Biochemist: The target is tRNA (cytidine(56)-2'-O)-methyltransferase, with this sequence: MKRSCENDVSVLRYGHRPGRDDRMTTHVGLTARALGADQVIFPDNATQSAETVSDIVSRFGGPFDVERTDGLNATIREWSGTVIHLTMYGERVQDVTEVIRETCLHHQPLLIIIGGEKVPSDVYEWADWNIAVTNQPHSEVAGLAVFLDRLFMGQELEQEWAGAEHVVVPQACGKRVVDAELTTEADEMNAEK

The starting design is a 63-residue minibinder: EELPEDARAFLRREGARGRNALPEIAADLQEIARNKSPEERERAREQIKELLELKKSGEIPLR

Co-folded model of the target and the binder:
């Protein structure tokens, strides 16, 4: 359940180079949506990514909020809840996620910062937790995905999507997509069985 | 350093009433440490971890 003016878990993309980072920035937004976050906050210049993610919300449902800001640093400094920075240099995800889940999740707004290549040291200092999904280099999207799934303990995979025009029906083989207004309880029950 | 020495007592009292006060205390510790030295911020994180471990061990009745 998501109210339009409140976001429990927000993902912020720190840094974006149009043309160079479009694919990665878009995937940060799509991954945040699919894996249980309530909002993505993009840099103001990430217009293409914001449009693409917003289009996915309209076609496959929400709730999910897409925002752009030219005040990334202010957004971080003025965050009223817990600030988490995902970085290979952080504390190990397996050591700290339970603390965050038990003390912060659903009690305060969470901001999860996903940086690109060069994140200023100030971001590390502003974050309440700097967390590594492994201390090895890899894709920031993979790090976000693993962190969100651990944070929510897989419950995000059960999410239902309000307002979807298209509903994917799980199949052991092949693809099935139906219009939401044509989906019946029988079809959904058969898919589960 | 001034750990809220009442933190344990407050958690125990609220736990006896069926309330989990750990998130409220964690928020207070984070706010106190915000804009402080790296060492003070690390201490706050360790305090939050310690309080969770006390809850898990049953020394502080939380829900």
């Amino acid at each position: 359940m998501k109210r339009s003016c409140e976001n429990d878990v927000s993902v912020l993309r720190y840094g974006h180079r149009p043309g160079r980072d479009d694919r990665m920035t878009t995937h940060v937004g799509l991954t945040a949506r699919a894996l249980g976050a309530d909002q993505v906050i993009f840099p103001d210049n990430a217009t293409q990514s914001a449009e693409t993610v917003s289009d996915i919300v309209s076609r496959f449902g929400g709730p999910f909020d897409v925002e752009r800001t030219d005040g990334l640093n202010a957004t971080i400094r003025e965050w009223s809840g817990t600030v988490i920075h995902l970085t290979m240099y952080g504390e190990r995800v397996q050591d700290v996620t339970e603390v965050i889940r038990e003390t912060c999740l659903h009690h305060q707004p969470l901001l999860i910062i996903i940086g690109g290549e060069k994140v200023p040291s100030d971001v590390y200092e502003w974050a309440d937790w700097n967390i590594a999904v492994t201390n090895q280099p890899h894709s920031e999207v993979a790090g976000l995905a693993v962190f969100l799934d651990r944070l929510f303990m897989g419950q995000e995979l059960e999410q239902e999507w309000a307002g979807a025009e298209h509903v994917v029906v799980p199949q052991a083989c092949g693809k099935r997509v139906v219009d939401a207004e044509l989906t019946t309880e029988a079809d959904e029950m058969n898919a589960e069985k | 350093e001034e750990l809220p020495e009442d933190a344990r007592a407050f958690l125990r009292r609220e736990g006896a009433r069926g309330r989990n006060a750990l998130p409220e205390i964690a928020a207070d510790l984070q706010e106190i440490a915000r804009n402080k030295s790296p060492e003070e911020r690390e201490r706050a994180r360790e305090q939050i971890k310690e309080l969770l471990e006390l809850k898990k061990s049953g020394e502080i009745p939380l829900r």

How does it sit on the target?

Structural biologist: All the structures and binding effects here come from computation, not measurement. The binder uses its second and third helices. On helix 2, L22, P23 and A26 gather around target T103, while Q30 and R34 reach target T82, G81 and D128. On helix 3, R45 and K49 both pair with target E91 and lie against target W129. Further along, binder L52 rests on target E98, V99 and E102, and binder K55 and K56 form salt bridges with those two glutamates.

Biochemist: Quick check on A26L: is the prediction a gain, a loss or a wash?

Structural biologist: A large loss. Binder A26, on helix 2, sits directly against target T103, and with leucine there the mutant has no reliable docked position. I infer that the space suits a methyl group and that a bigger side chain holds the helix away. The starting design remains the parent.

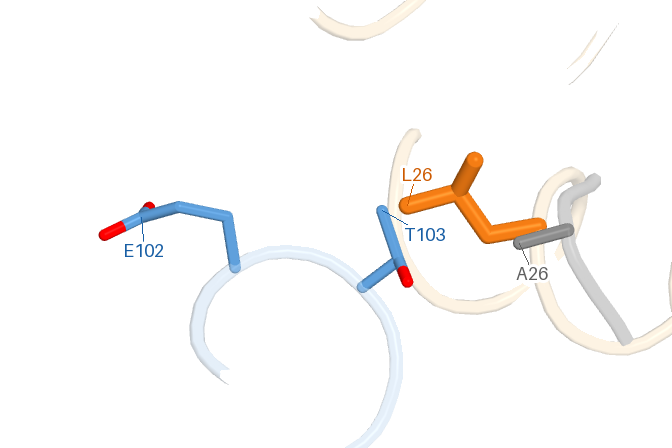
A26L is overlaid on the parent's pose near target E102 and T103, with the old side chain gray, the new one orange and target residues blue. The close-ups each come from a single predicted structure, whose polar contacts are dashed; the discussion ignores those that don't recur across predictions.

Biochemist: Is the Q30L mutant predicted to bind worse than the parent?

Structural biologist: No, they're comparable. Binder Q30, on helix 2, hydrogen-bonds to target T82 and leans on target D128. Leucine cannot make that bond but still touches D128. The bond may be worth little, or nonpolar contact may make up for it. The substitution isn't kept.

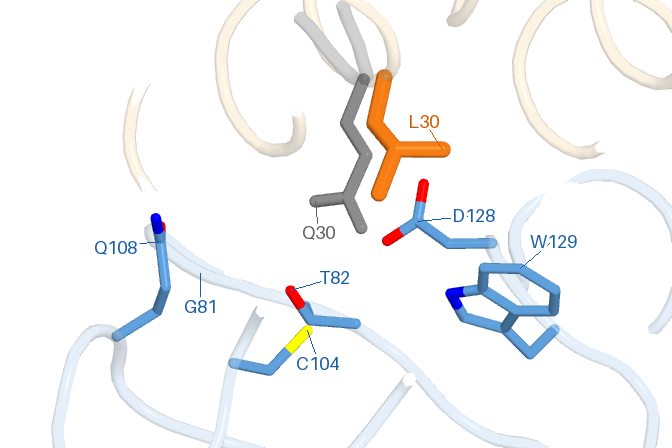
Q30L is shown with target G81, T82, D128 and W129.

Biochemist: Would R45I be expected to help or hurt the interaction?

Structural biologist: Hurt. From helix 3, binder R45 makes a salt bridge with target E91 and lies against target W129. Isoleucine is shorter, branched and uncharged, and the mutant cannot be placed with confidence. Hydrophobic character alone apparently doesn't replace arginine's reach and charge, so R45 stays.

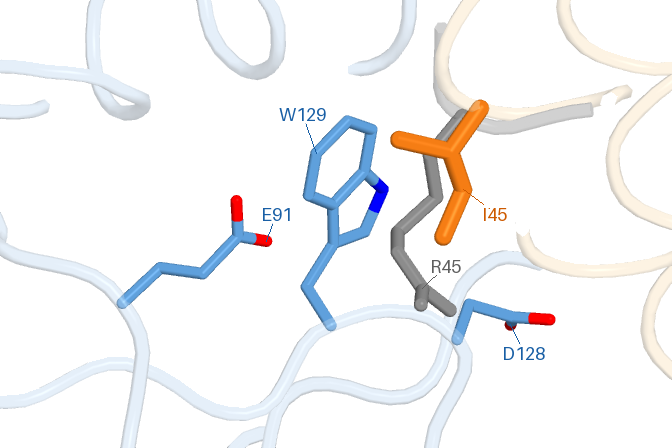
R45I is overlaid on the parent's pose beside target E91, D128 and W129.

Biochemist: What's the forecast for K49R: gain, loss or wash?

Structural biologist: A loss, so the parent stands. At this helix 3 position, arginine keeps both the salt bridge to target E91 and the contact with target W129. Binder E46 even ceases to sit near the like-charged E91, so the contacts don't explain the drop. Lysine's slimmer tip may simply fit better.

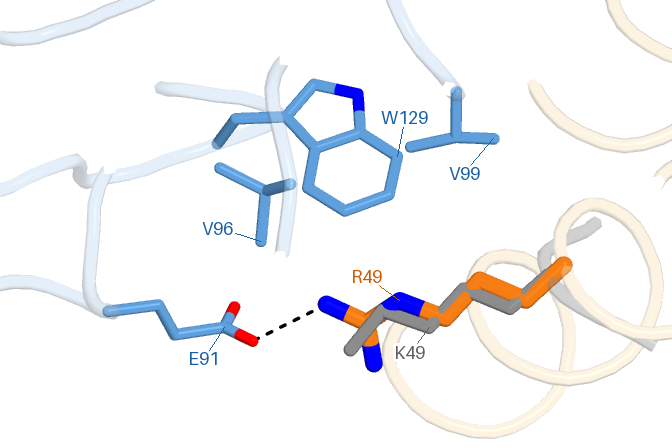
K49R is shown among target E91, V96, V99 and W129.

Biochemist: Is the mutant with E31R and R41K modelled as a weaker binder than the parent?

Structural biologist: No, as a better one. Binder position 31, on helix 2, has no lasting contact with the target as either residue. On helix 3, K41 hydrogen-bonds to the backbone of target E125, just as arginine does. The binder becomes more positive overall, which could suit this acidic site, but neither substitution can be credited alone. Both go into the new parent.

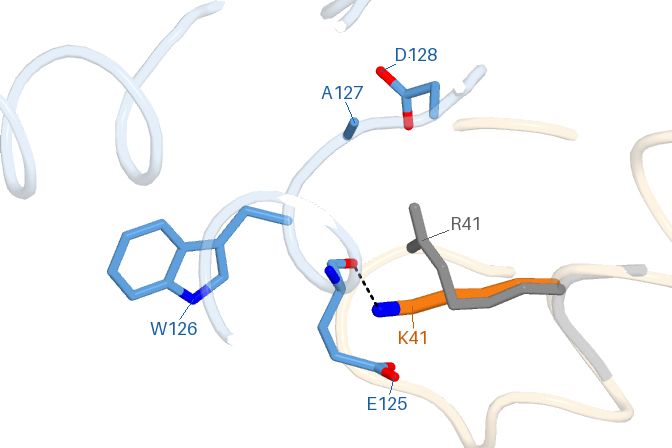
R41K is shown beside target E125, W126, A127 and D128.

Biochemist: Would A26H together with Q30Y help or hurt predicted binding?

Structural biologist: Hurt, badly. In the parent, A26 touches target T103, while Q30 hydrogen-bonds to target T82 and the backbone of target G81. With two rings added to this face of helix 2, no dependable complex emerges. Crowding is plausible, though I can't divide the blame. Neither is kept.

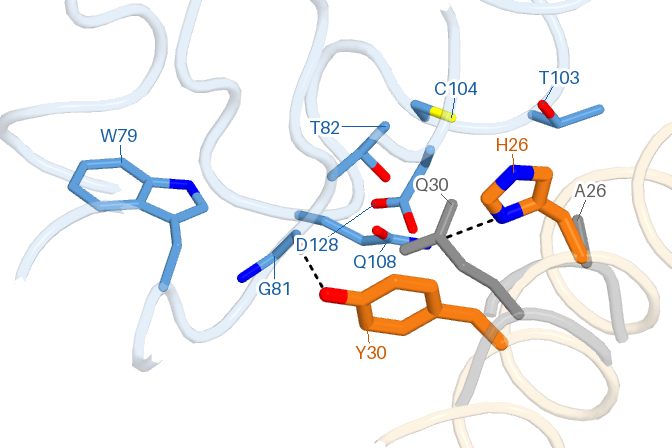
A26H and Q30Y are shown with target G81, T82, T103 and D128.

Biochemist: And P23L: a computed gain, loss or wash?

Structural biologist: A large loss. Binder P23, early in helix 2, nestles against target T103 and H107, and the leucine mutant finds no convincing placement. Proline offers a compact nonpolar ring and restricts the backbone, and either property could matter here. The parent keeps it.

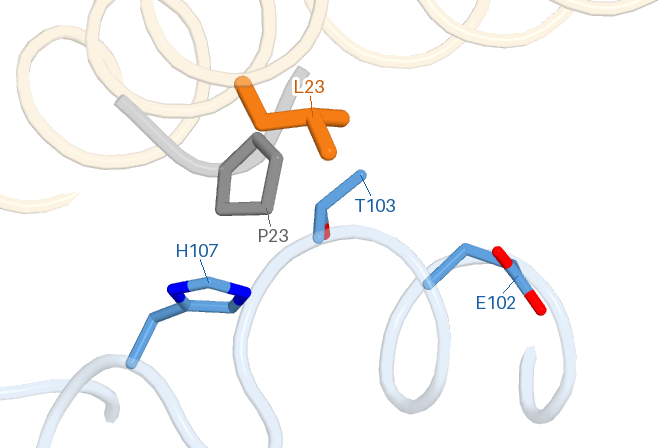
P23L is overlaid on the parent's pose near target E102, T103 and H107.

Biochemist: Is K49G expected to bind worse than the parent?

Structural biologist: Yes, far worse, and it is dropped. Glycine removes the side chain that pairs with target E91 and lies on target W129, and the binding arrangement becomes uncertain. It may also loosen helix 3. Since arginine falls short too, this position seems to favor lysine's shape as well as its charge.

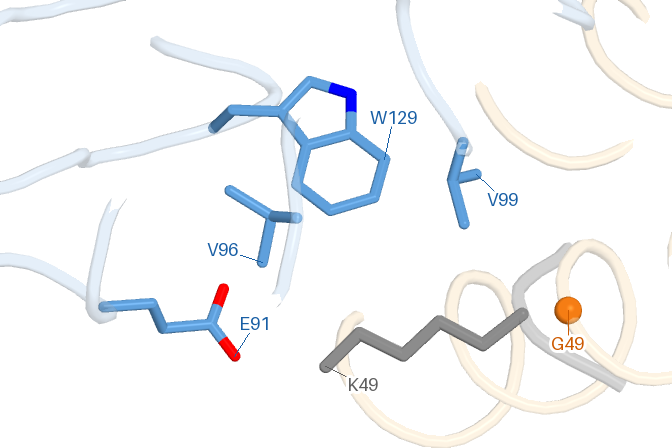
K49G is shown with target E91, V96, V99 and W129.

Biochemist: Would A26L help or hurt on the current parent?

Structural biologist: It is predicted to hurt severely again. Alanine's snug contact with target T103 gives way to a complex that can't be modelled reliably. E31R and R41K evidently don't make leucine tolerable, so binder A26 stays.

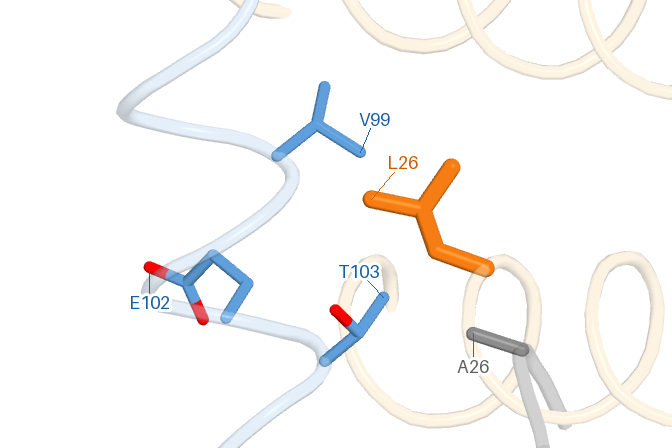
A26L is shown near target V99, E102 and T103.

Biochemist: Does E42A come out as a gain, a loss or a wash?

Structural biologist: A predicted wash. Binder position 42 is on helix 3, but neither glutamate nor alanine engages the target consistently. Removing a negative charge is therefore no automatic benefit, even against an acidic site. The parent is unchanged.

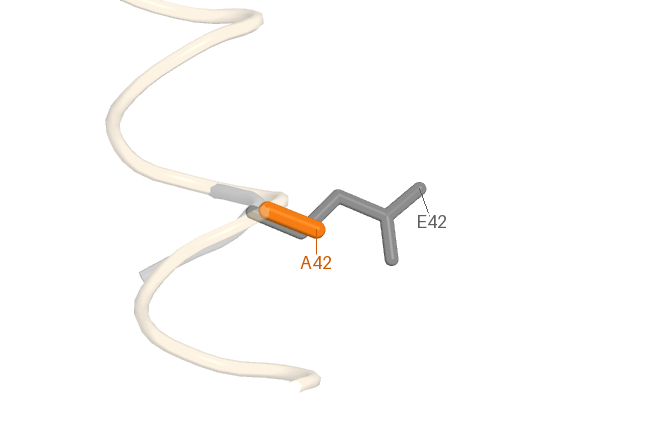
E42A is shown with no target residue close enough to draw.

Biochemist: Does the L11A mutant have worse predicted binding than the parent?

Structural biologist: No, it's better. Binder position 11 is on helix 1, and neither side chain has a stable contact with the target. Elsewhere, binder K56 stops packing against target E98, which hardly explains a gain. The smaller residue might change how the binder's helices settle together, but that is a guess. L11A joins the parent.

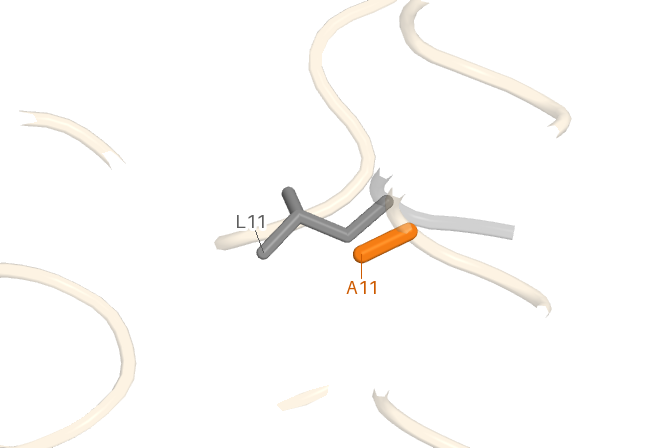
L11A is shown with no target residue within drawing range.

Biochemist: Would E40D help or hurt the modelled interaction?

Structural biologist: Help, by a lot. It shortens a helix 3 side chain by one carbon and keeps the charge, and neither version holds on to the target. Elsewhere, binder L22 regains contact with target T103, binder I48 loses contact with target W129, and binder E46 is again near target E91. That mixed picture suggests a small repositioning, but doesn't account for so large a gain. E40D is carried forward.

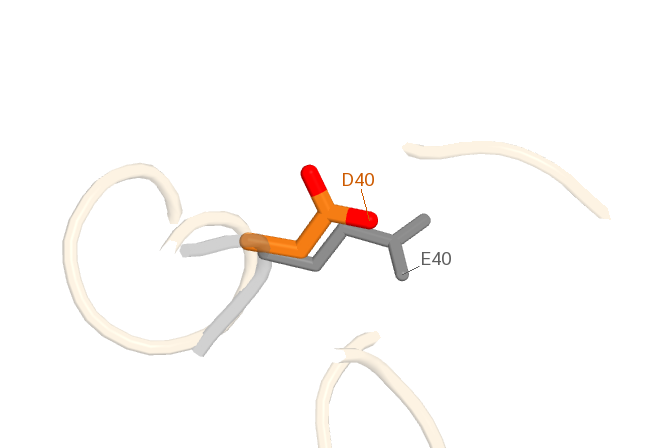
E40D is shown with no target residue near enough to appear.

Biochemist: Take A21S with Q30L: gain, loss or wash?

Structural biologist: A predicted loss. Binder position 21 is in a loop and has no persistent target contact before or after. Binder L30 still touches target D128 but gives up glutamine's hydrogen bond and packing with target T82. Q30L alone is neutral on the starting design, but the parent now differs, so I can't pin this on serine. Neither is adopted.

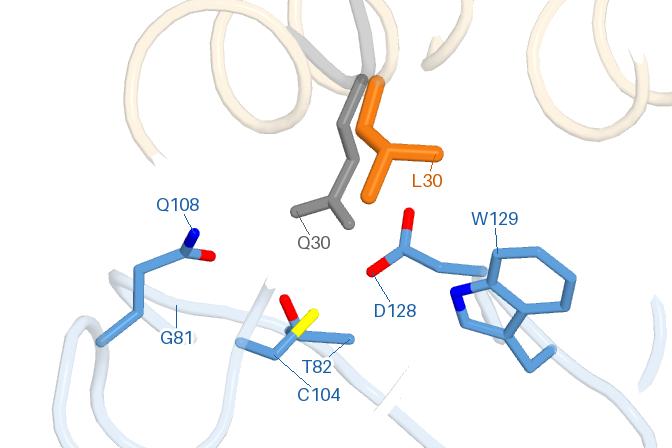
Q30L is shown near target G81, T82, Q108 and D128.

Biochemist: Is the L52K mutant computed to bind worse than the parent?

Structural biologist: Yes, much worse. Binder L52, on helix 3, covers target E98, V99 and E102. Lysine still touches the first two and forms a salt bridge with E98, but it loses E102, and binder K56 loses its own bridge to E98. One ion pair just replaces another, probably at the cost of putting a charge beside the nonpolar valine. Leucine stays.

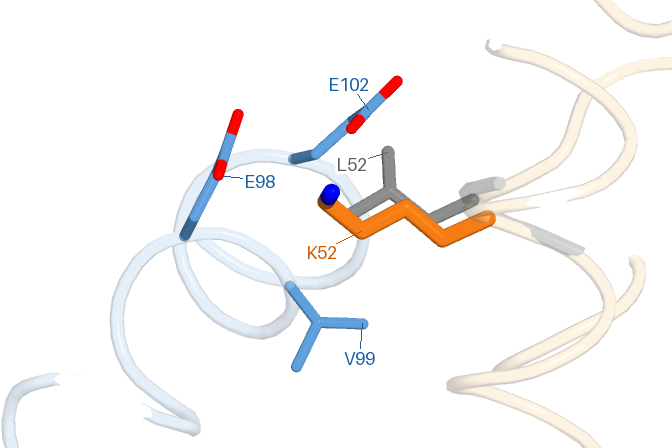
L52K is shown against target E98, V99 and E102.

Biochemist: Would A26Y plus R45K be expected to help or hurt?

Structural biologist: Hurt, heavily, despite new contacts. Binder Y26 reaches beyond target T103 to C104 and W129, hydrogen-bonding to the latter. Binder K45 keeps arginine's contacts with target E91 and W129 and adds a hydrogen bond to the backbone of target D128. Binder Q30, K41 and K56 also pick up contacts. However, binder L22 leaves T103, Q30 leaves D128, and binder R34 loses its salt bridge to D128. I suspect tyrosine displaces helix 2, in line with the other bulky residues tried there, though R45K may contribute. The parent stands.

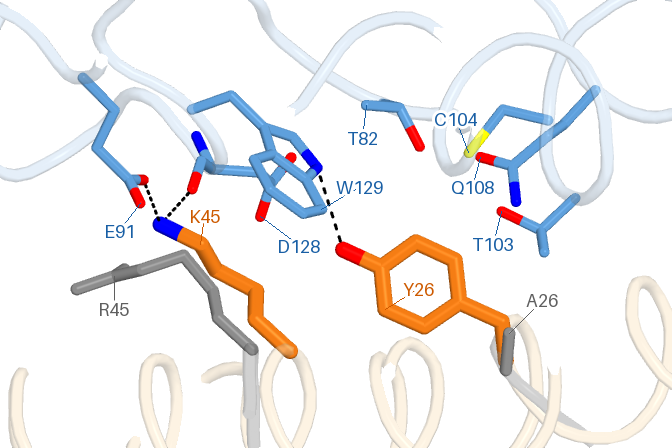
A26Y and R45K are shown with target E91, T103, C104, D128 and W129.

Biochemist: How about R34M: a predicted gain, loss or wash?

Structural biologist: A large loss. From helix 2, binder R34 hydrogen-bonds to the backbone of target W79 and G81 and forms a salt bridge with target D128. Methionine has length but no charge or hydrogen-bond donors, and it makes no sustained contact. Arginine's charged tip looks like an anchor, and it is retained.

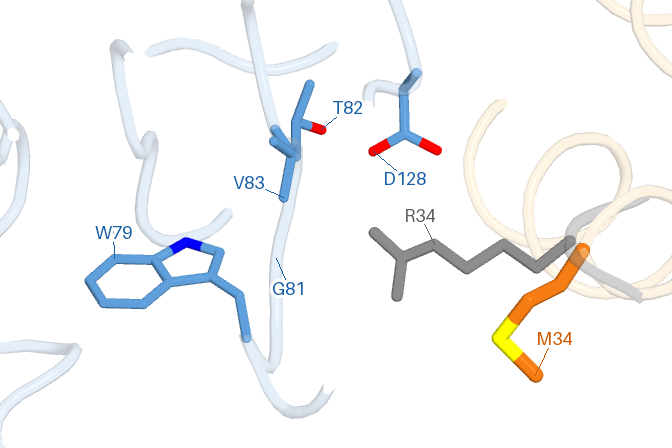
R34M is shown beside target W79, G81, T82 and D128.

Biochemist: Which design comes out best overall?

Structural biologist: The one carrying L11A, E31R, E40D and R41K: EELPEDARAFARREGARGRNALPEIAADLQRIARNKSPEDKERAREQIKELLELKKSGEIPLR

Its predicted binding is far better than the starting design's, and its interface is modelled with confidence. Of the four changed residues, only K41 contacts the target consistently.

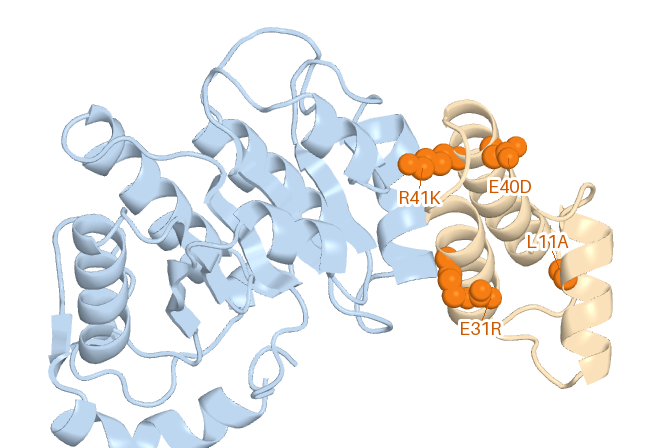
The whole final complex is shown with the target pale blue, the binder pale orange and the side chains that differ from the start as orange spheres.

Biochemist: So what does this target want from a binder?

Structural biologist: The predictions favor two helices that combine closely fitted nonpolar contacts with well-placed positive charges. On helix 2, that means L22, P23 and a small A26 around target T103, with R34 reaching target D128 and the nearby backbone. Binder Q30 hydrogen-bonds to target T82, although leucine is tolerated there in the starting design.

On helix 3, they favor R45 and K49 against target E91 and W129, and a nonpolar L52 over target V99. Binder K41 meets the backbone of target E125, while binder K55 and K56 pair with target E102 and E98, though no mutant tests those two lysines directly.

They argue against bulk at binder position 26, leucine at 23, removing the charge at 34, 45 or 49, arginine at 49, and lysine at 52. Extra contacts alone don't guarantee better predicted binding. The favored course is to preserve the chemistry of the contact face and explore positions away from it, as with A11 and D40.